Mutating a nanobody against Na(+)-translocating NADH-quinone reductase subunit C

The target was subunit C of the Na(+)-translocating NADH-quinone reductase from Pseudomonas, possibly a single domain of it.

Target sequence: MTDVHGLVAGSVPAEQFDLLLEGTDIRGVKVSAALKLHLVNGLTPKEACEQTGADRSQFSLRLKSIRIVNDRVARLVKFYAIA

Starting nanobody, numbered sequentially along the chain: QVQLVESGGGSVQAGGSLRLSCAASGNISSFNLIGWFRQAPGKEREGVAALYIEVGYPYYADSVKGRFTVSLDNAKNTVYLQMNSLKPEDTALYYCAATKNKGGSRSLSEESYDYWGQGTQVTVSA

Predicted starting complex, target first:
Amino acid sequence: MTDVHGLVAGSVPAEQFDLLLEGTDIRGVKVSAALKLHLVNGLTPKEACEQTGADRSQFSLRLKSIRIVNDRVARLVKFYAIA
Amino acid sequence: QVQLVESGGGSVQAGGSLRLSCAASGNISSFNLIGWFRQAPGKEREGVAALYIEVGYPYYADSVKGRFTVSLDNAKNTVYLQMNSLKPEDTALYYCAATKNKGGSRSLSEESYDYWGQGTQVTVSA
């Protein structure tokens, strides 16, 4: 089983979200706000998109982008650990 | 217990401005969401504006968008509601509300909030 548990809705600190976002090509103001409300504040995808005006399909696509960056960072950690 | 205390209400002529304050007894940054509600005589209480505290994202009812601004002063442990271009229909008892709960509740829905102030009266004369 290979479930990824790094980005639970509502559990992501705002600073972590900002760093992950920097690692993506996401440029839409609405979708960025929706992703932040989802991951940091715990809104469902539907609620986050409704409140920001973001498109649901773009939200889903960009959430995958955030998760890919997070996975890459997690796999890189071992190269920054000090022995 | 958490206490919320509103202030800044009063009487103003149409077109005027008022700034409401919501001071919290505890650390205001510990809340996920702070909202402003209002209740006019004979009407149901309605959500007016909300602020997601950690991210600083505001949300407004359509009836006040462009006229009202919600903001946080972390140093003063206070959330403000700046009300500009006031209309007689803005006359109401205004409440501050807060929740520490994260999750998918609507920001302008009363059910999303656990802590409530006692209200401050705003009266806008024609």
């Amino acid at each position: 089983m290979t479930d990824v548990h790094g980005l639970v809705a509502g559990s992501v600190p705002a600073e972590q979200f900002d760093l992950l976002l920097e690692g993506t090509d996401i440029r839409g103001v609405k979708v960025s706000a929706a992703l932040k409300l989802h991951l940091v504040n715990g809104l469902t995808p539907k609620e986050a998109c409704e409140q920001t005006g973001a498109d649901r399909s773009q939200f889903s696509l960009r959430l995958k982008s955030i998760r890919i960056v997070n996975d890459r960072v997690a796999r890189l950690v071992k190269f920054y650990a000090i022995a | 217990q958490v206490q919320l205390v509103e202030s800044g209400g009063g009487s103003v002529q149409a077109g005027g401005s008022l700034r409401l304050s919501c001071a919290a007894s505890g650390n205001i940054s510990s809340f996920n969401l702070i909202g402003w509600f209002r209740q006019a005589p004979g009407k149901e209480r309605e959500g007016v504006a909300a602020l997601y505290i950690e991210v600083g994202y505001p949300y407004y009812a359509d009836s006040v968008k462009g006229r009202f601004t919600v903001s946080l002063d972390n140093a003063k442990n206070t959330v403000y509601l700046q009300m500009n271009s006031l209309k007689p229909e803005d006359t109401a008892l205004y409440y501050c509300a807060a929740t520490k709960n994260k999750g998918g509740s609507r920001s302008l829905s009363e059910e999303s909030y656990d802590y409530w102030g006692q209200g401050t009266q705003v009266t806008v004369s024609a």

All structures and outcomes described here were computed, and none was measured in an experiment.

Carrying Y59L and G103L, the binder was predicted to bind worse than the starting design. Its Y59, in CDR2, had rested against target Q51, while G103, in CDR3, had made a backbone-to-backbone hydrogen bond with target N41. The variant could not be placed on the target with confidence. Leucine may have crowded the close backbone approach that glycine allowed, or replaced the aromatic ring poorly, but the two effects could not be separated. The starting design remained the parent, the design on which further mutations were made.

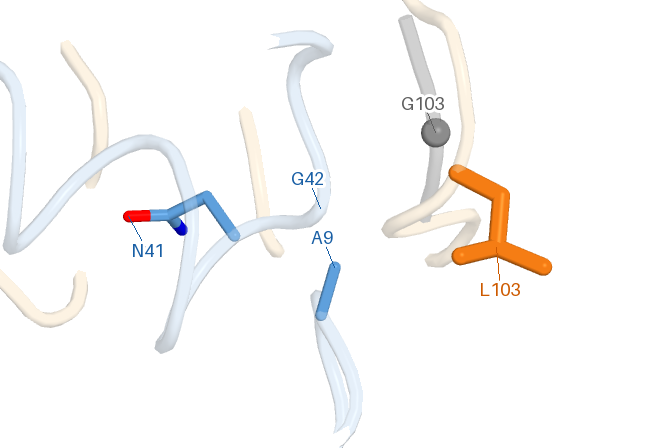
G103L near target A9, N41 and G42, with the old side chain in gray, the new one in orange and target residues in blue. These views use one predicted model apiece and draw its polar contacts as dashes; the text counts only contacts that most of the models share.

Y52V also lowered predicted binding relative to the parent. Y52, in CDR2, had lain against target L37, N41, L43 and Q51 and hydrogen-bonded to Q51. With valine there, no reliable binding pose emerged. Valine is hydrophobic but short, and probably could not span the surface covered by the ring. Tyrosine was retained.

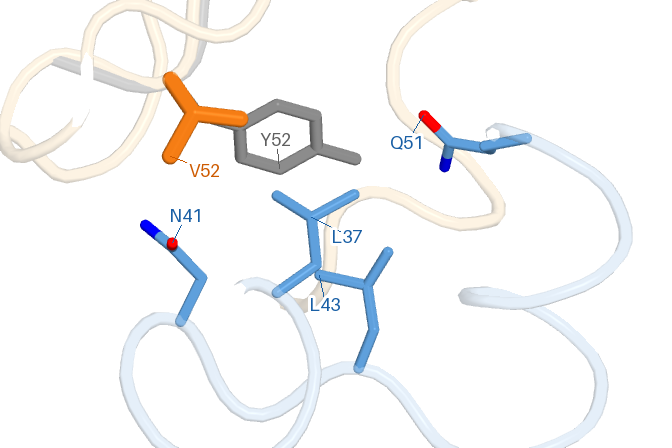
Y52V laid onto the parent's pose, with target L37, N41, L43 and Q51.

The E54G/G104V variant showed far better predicted binding. In CDR2, E54 had contacted target A14 and V40 and hydrogen-bonded to the A14 backbone, whereas G54 used its own backbone to bond to target K36. In CDR3, G104 had only grazed target G42, L43 and E47, and V104 made similarly slight contact with N41 and L43.

Neighbouring contacts shifted too. Binder N32 now packed against target N41, and the backbone of I53 formed a hydrogen bond to that residue. Binder V55 exchanged its contacts with V40 and N41 for one with L37, and Y52 stopped packing against Q51. Glycine may have let CDR2 settle more favorably against the target helix, although neither mutation was tested alone. Both were carried forward in the new parent.

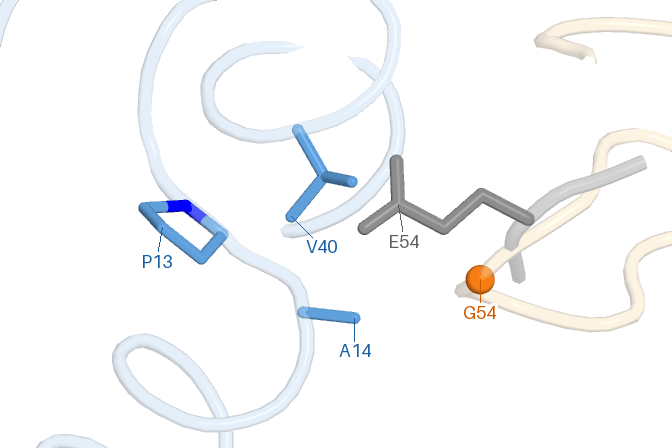
E54G near target P13, A14 and V40.

With V104D, the binder was expected to attach far less firmly than this parent. Although V104 had only brushed target N41 and L43, aspartate left the complex without a dependable pose. A negative charge could be costly beside the hydrophobic L43 and the acidic E47, which would explain why so light a contact was so sensitive. Valine stayed.

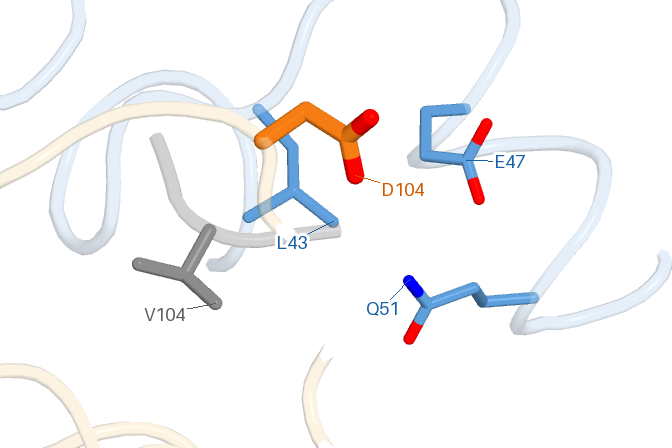
V104D near target L43, E47 and Q51.

Carrying Y52V and G103F, the binder was predicted to bind far worse than the parent. Y52 had covered target L37, N41 and L43 and hydrogen-bonded to Q51, and G103 had bonded to the N41 backbone. No convincing complex was obtained. Because Y52V had already been unfavorable alone, the result did not establish how much the bulky phenylalanine added to the loss. Both mutations were discarded.

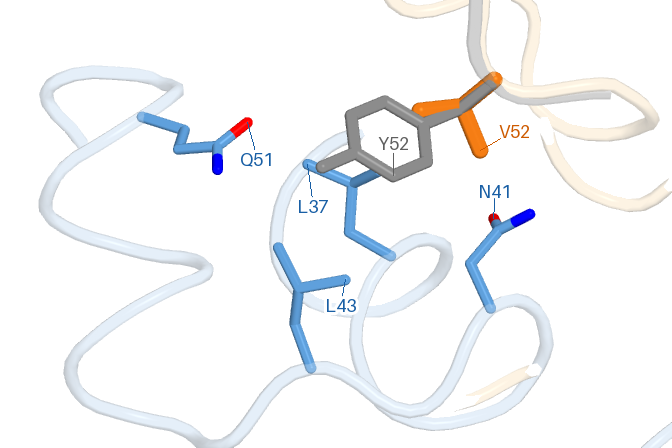
Y52V laid onto the parent's pose, beside target L37, N41, L43 and Q51.

For Y57F, the comparison with the parent gave better computed binding. Y57, in CDR2, had packed against target A33, L37, Q51 and T52, with a hydrogen bond to the Q51 backbone. F57 kept the packing on L37, Q51 and T52 but lost the A33 contact and the hydrogen bond. The ring therefore seemed to be the useful part. A hydroxyl must shed water to enter an interface, and its new bond does not always repay that cost. Y57F joined the parent.

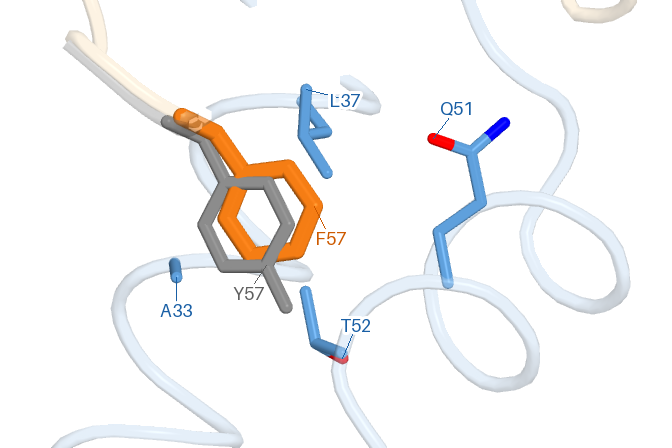
Y57F among target A33, L37, Q51 and T52.

The K102Y variant showed far poorer predicted binding. K102, in CDR3, had packed against target N41 and donated hydrogen bonds to the backbones of G10 and V40. Tyrosine gave no trustworthy pose. Lysine carries a charged amino group on a slender, flexible chain, well suited to reaching several backbone carbonyls, and a rigid ring probably could not reproduce that arrangement. Lysine was kept.

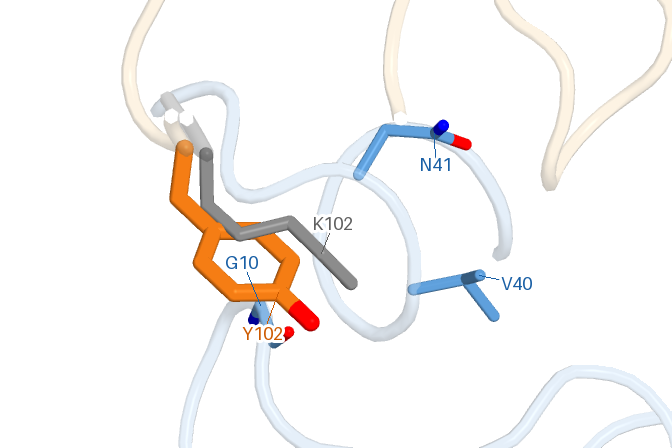
K102Y laid onto the parent's pose, with target G10, V40 and N41.

With Y52W and V104Y together, the binder was expected to hold the target far less firmly. W52 still contacted target L37 and L43, and it packed against and hydrogen-bonded to Q51, but it lacked tyrosine's contact with N41. Y104 lay against target E47 instead of skimming N41 and L43. Elsewhere, binder F57 moved from L37 to A33, and Y59 gained contact with Q51. The larger rings may have disturbed the fit around N41 and L37, though the loss could not be assigned to either one. New contacts had not made a better interface, and the parent was unchanged.

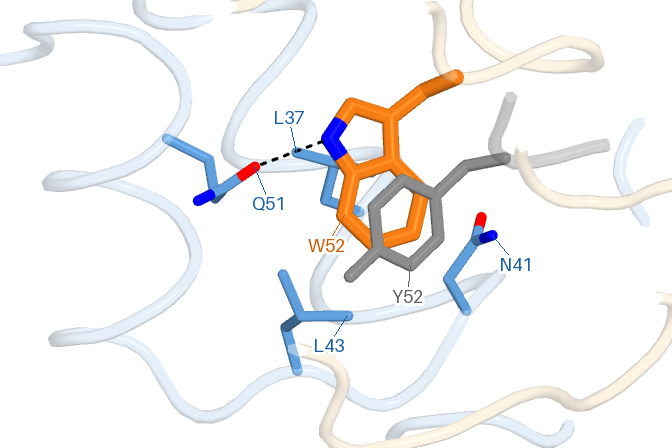
Y52W near target L37, N41, L43 and Q51.

Carrying I53V, the binder was predicted to bind worse than the parent. This CDR2 residue hydrogen-bonded to target N41 through its backbone both before and after the mutation, so the contacts did not explain the loss. The extra carbon of isoleucine may have helped support the loop from within the nanobody. Isoleucine remained.

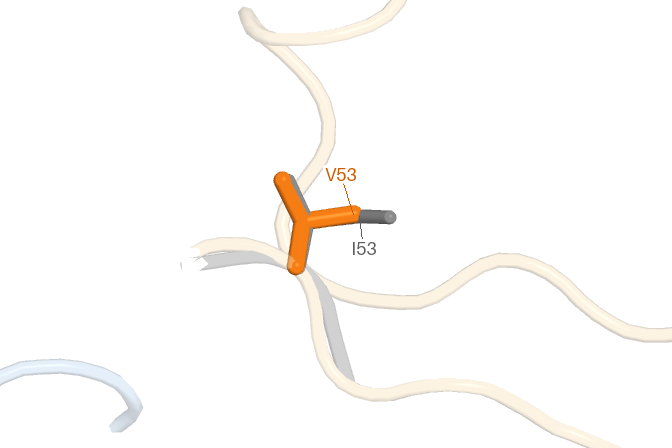
I53V, with no target residue close enough to be drawn.

Set against the parent, Y52S with K102Q gave far worse computed binding. Y52 had supplied packing against target L37, N41 and L43, and K102 had bonded to the G10 and V40 backbones. The variant had no well-defined pose. Serine offers a hydroxyl without the ring, and glutamine can donate hydrogen bonds but is shorter than lysine and uncharged. Either change, or both, could have been responsible, and neither was kept.

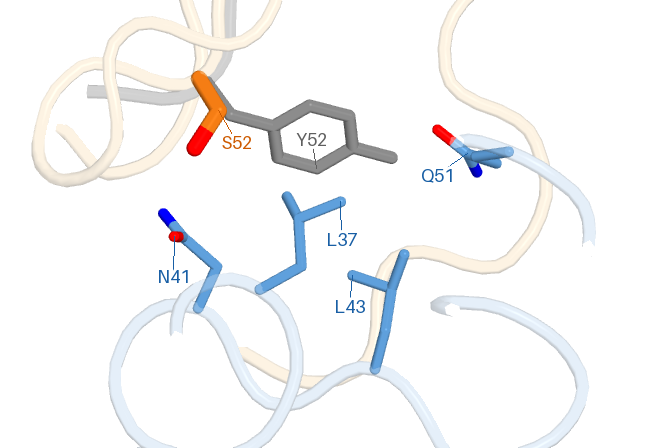
Y52S laid onto the parent's pose, with target L37, N41, L43 and Q51.

The Y52E variant showed far poorer predicted binding. The contacts of tyrosine with target L37, N41 and L43 gave way to an uncertain pose. Glutamate removed the aromatic surface and would have set a charge against the leucines, where it would probably lose water without finding a partner. The mutation was rejected.

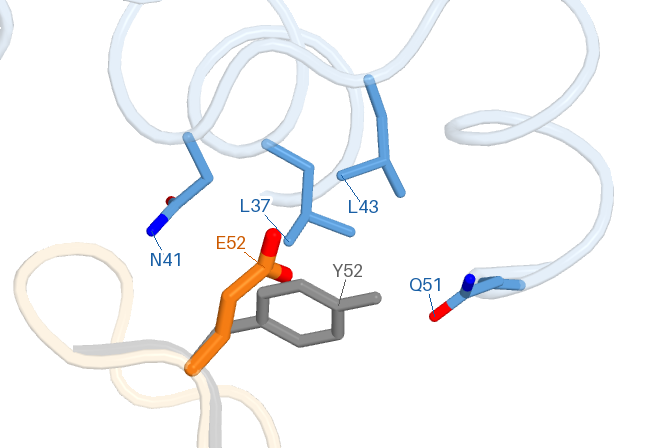
Y52E laid onto the parent's pose, facing target L37, N41, L43 and Q51.

Carrying S105I, the binder was expected to attach far less firmly. S105, in CDR3, had packed against and hydrogen-bonded to target E47, while its backbone bonded to Q51. I105 still touched E47 but made neither hydrogen bond. Isoleucine has no hydroxyl to offer a carboxylate, and its branched bulk may also have shifted the backbone away from Q51. This polar patch appeared to prefer serine, which was retained.

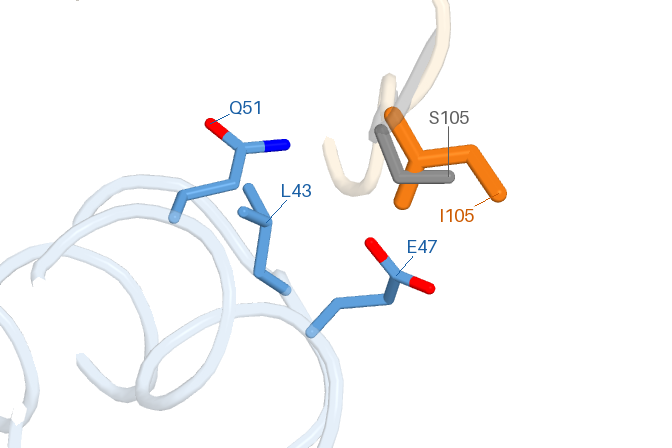
S105I near target L43, E47 and Q51.

With V55S, the binder was predicted to bind better than the parent. V55, in CDR2, had packed against target K36 and L37. S55 kept the K36 contact, gave up L37 and formed a hydrogen bond to N41, while binder K102 gained packing against target G10. The small hydroxyl side chain seemed to suit the nearby asparagine well enough to outweigh the lost hydrophobic contact. V55S was carried forward.

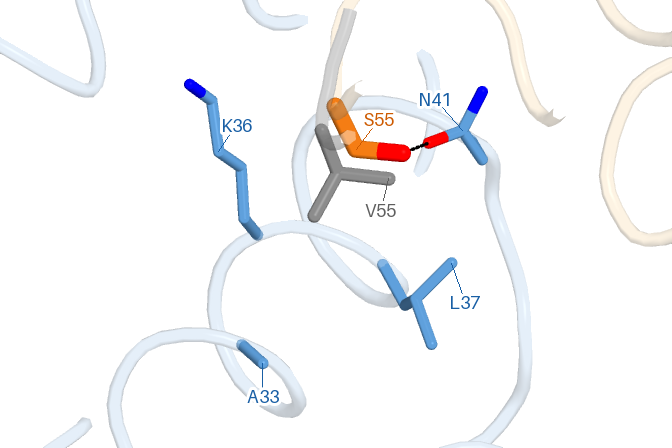
V55S among target A33, K36, L37 and N41.

Relative to this new parent, Y52G gave far worse computed binding. Glycine removed the entire side chain that had covered target L37, N41 and L43, and no credible pose was found. Together with the valine and glutamate results, this suggested that the broad packing surface of tyrosine helped to seat the nanobody. Y52 stayed.

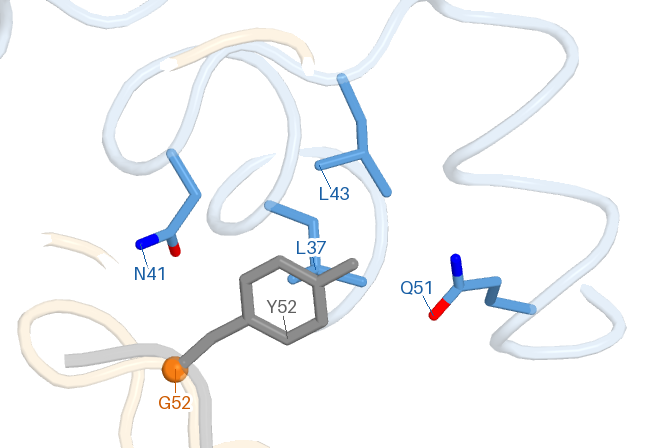
Y52G laid onto the parent's pose, with target L37, N41, L43 and Q51.

The F57Y/S107P variant showed essentially unchanged predicted binding. The restored tyrosine kept contact with target L37 and T52, regained A33 and traded packing on Q51 for a hydrogen bond to its backbone. In CDR3, S107 had no persistent target contact in the parent, and P107 only grazed Q51. Binder Y52 also resumed packing against Q51. Since Y57F alone had been favorable, proline or the intervening V55S might have offset the cost of the hydroxyl, but this was not resolved. The parent was retained.

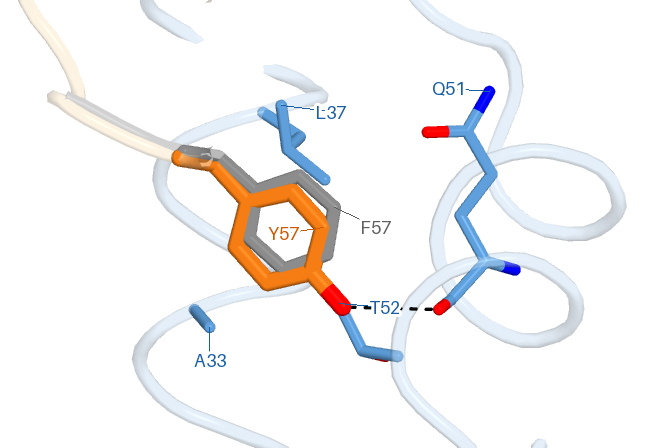
F57Y near target A33, L37, Q51 and T52.

Carrying I34V, the binder was expected to attach about as firmly as the parent. Neither isoleucine nor valine at this CDR1 position made lasting contact with the target. The slight shortening was apparently tolerated, but it offered no advantage and was not adopted.

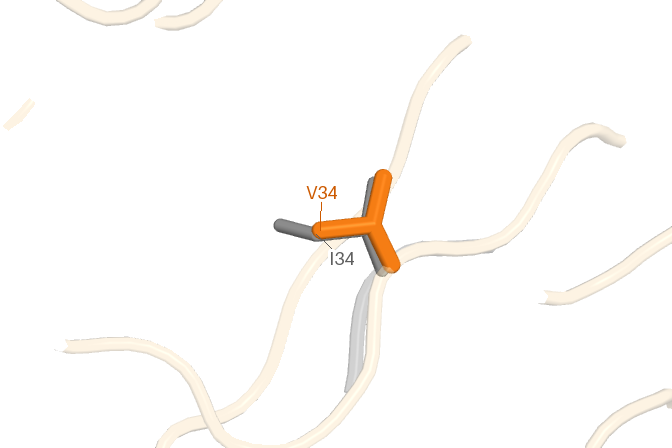
I34V, with no target residue near enough to be shown.

With K100L, the binder was predicted to bind much like the parent. This CDR3 position had no consistent target contact with either side chain. Unlike K102, whose amino group reached the target backbone, K100 could apparently lose its charge with little effect. The mutation was not carried forward.

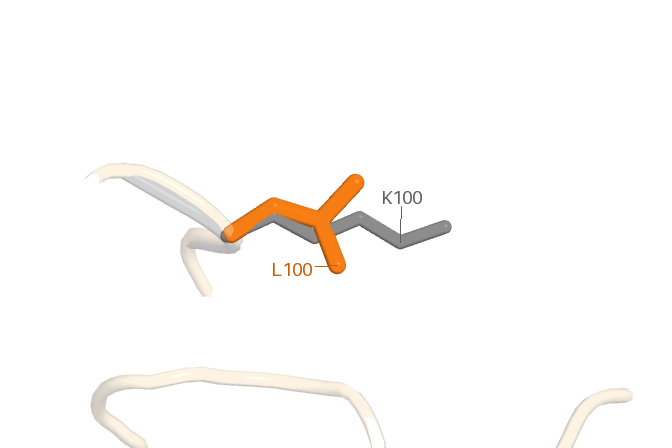
K100L, with no target residue within drawing distance.

The best design overall combined E54G, V55S, Y57F and G104V. It was predicted to bind far better than the starting nanobody, with a confidently modelled interface.

Final sequence: QVQLVESGGGSVQAGGSLRLSCAASGNISSFNLIGWFRQAPGKEREGVAALYIGSGFPYYADSVKGRFTVSLDNAKNTVYLQMNSLKPEDTALYYCAATKNKGVSRSLSEESYDYWGQGTQVTVSA

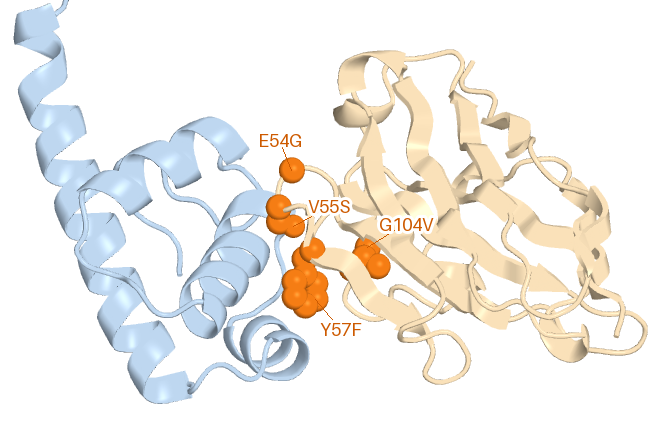
The whole final complex, with the target in pale blue, the binder in pale orange and side chains that differ from the start as orange spheres.

The predictions favored a binder organized around target N41. Binder N32, S55 and the backbones of I53 and G103 hydrogen-bonded to this residue, and N32, Y52 and K102 packed against it. Beside that polar network, the target called for aromatic packing, with tyrosine at binder position 52 covering L37 and L43, and phenylalanine at 57 covering L37, Q51 and T52 without needing a hydroxyl. Lysine was favored at 102 to reach the G10 and V40 backbones, and serine at 55 and 105 to bond to N41 and E47, respectively. Isoleucine was preferred to valine at 53, and G54 and V104 were favored as a pair.

The predictions argued against small or acidic residues at 52, tyrosine at 102, aspartate at 104 and a bulky hydrophobic residue at 105. Enlarging G103, or placing larger rings at 52 and 104, was also unfavorable, though these were tested only in combinations. The mutations at 34 and 100, which had no steady hold on the target, made little difference to computed binding.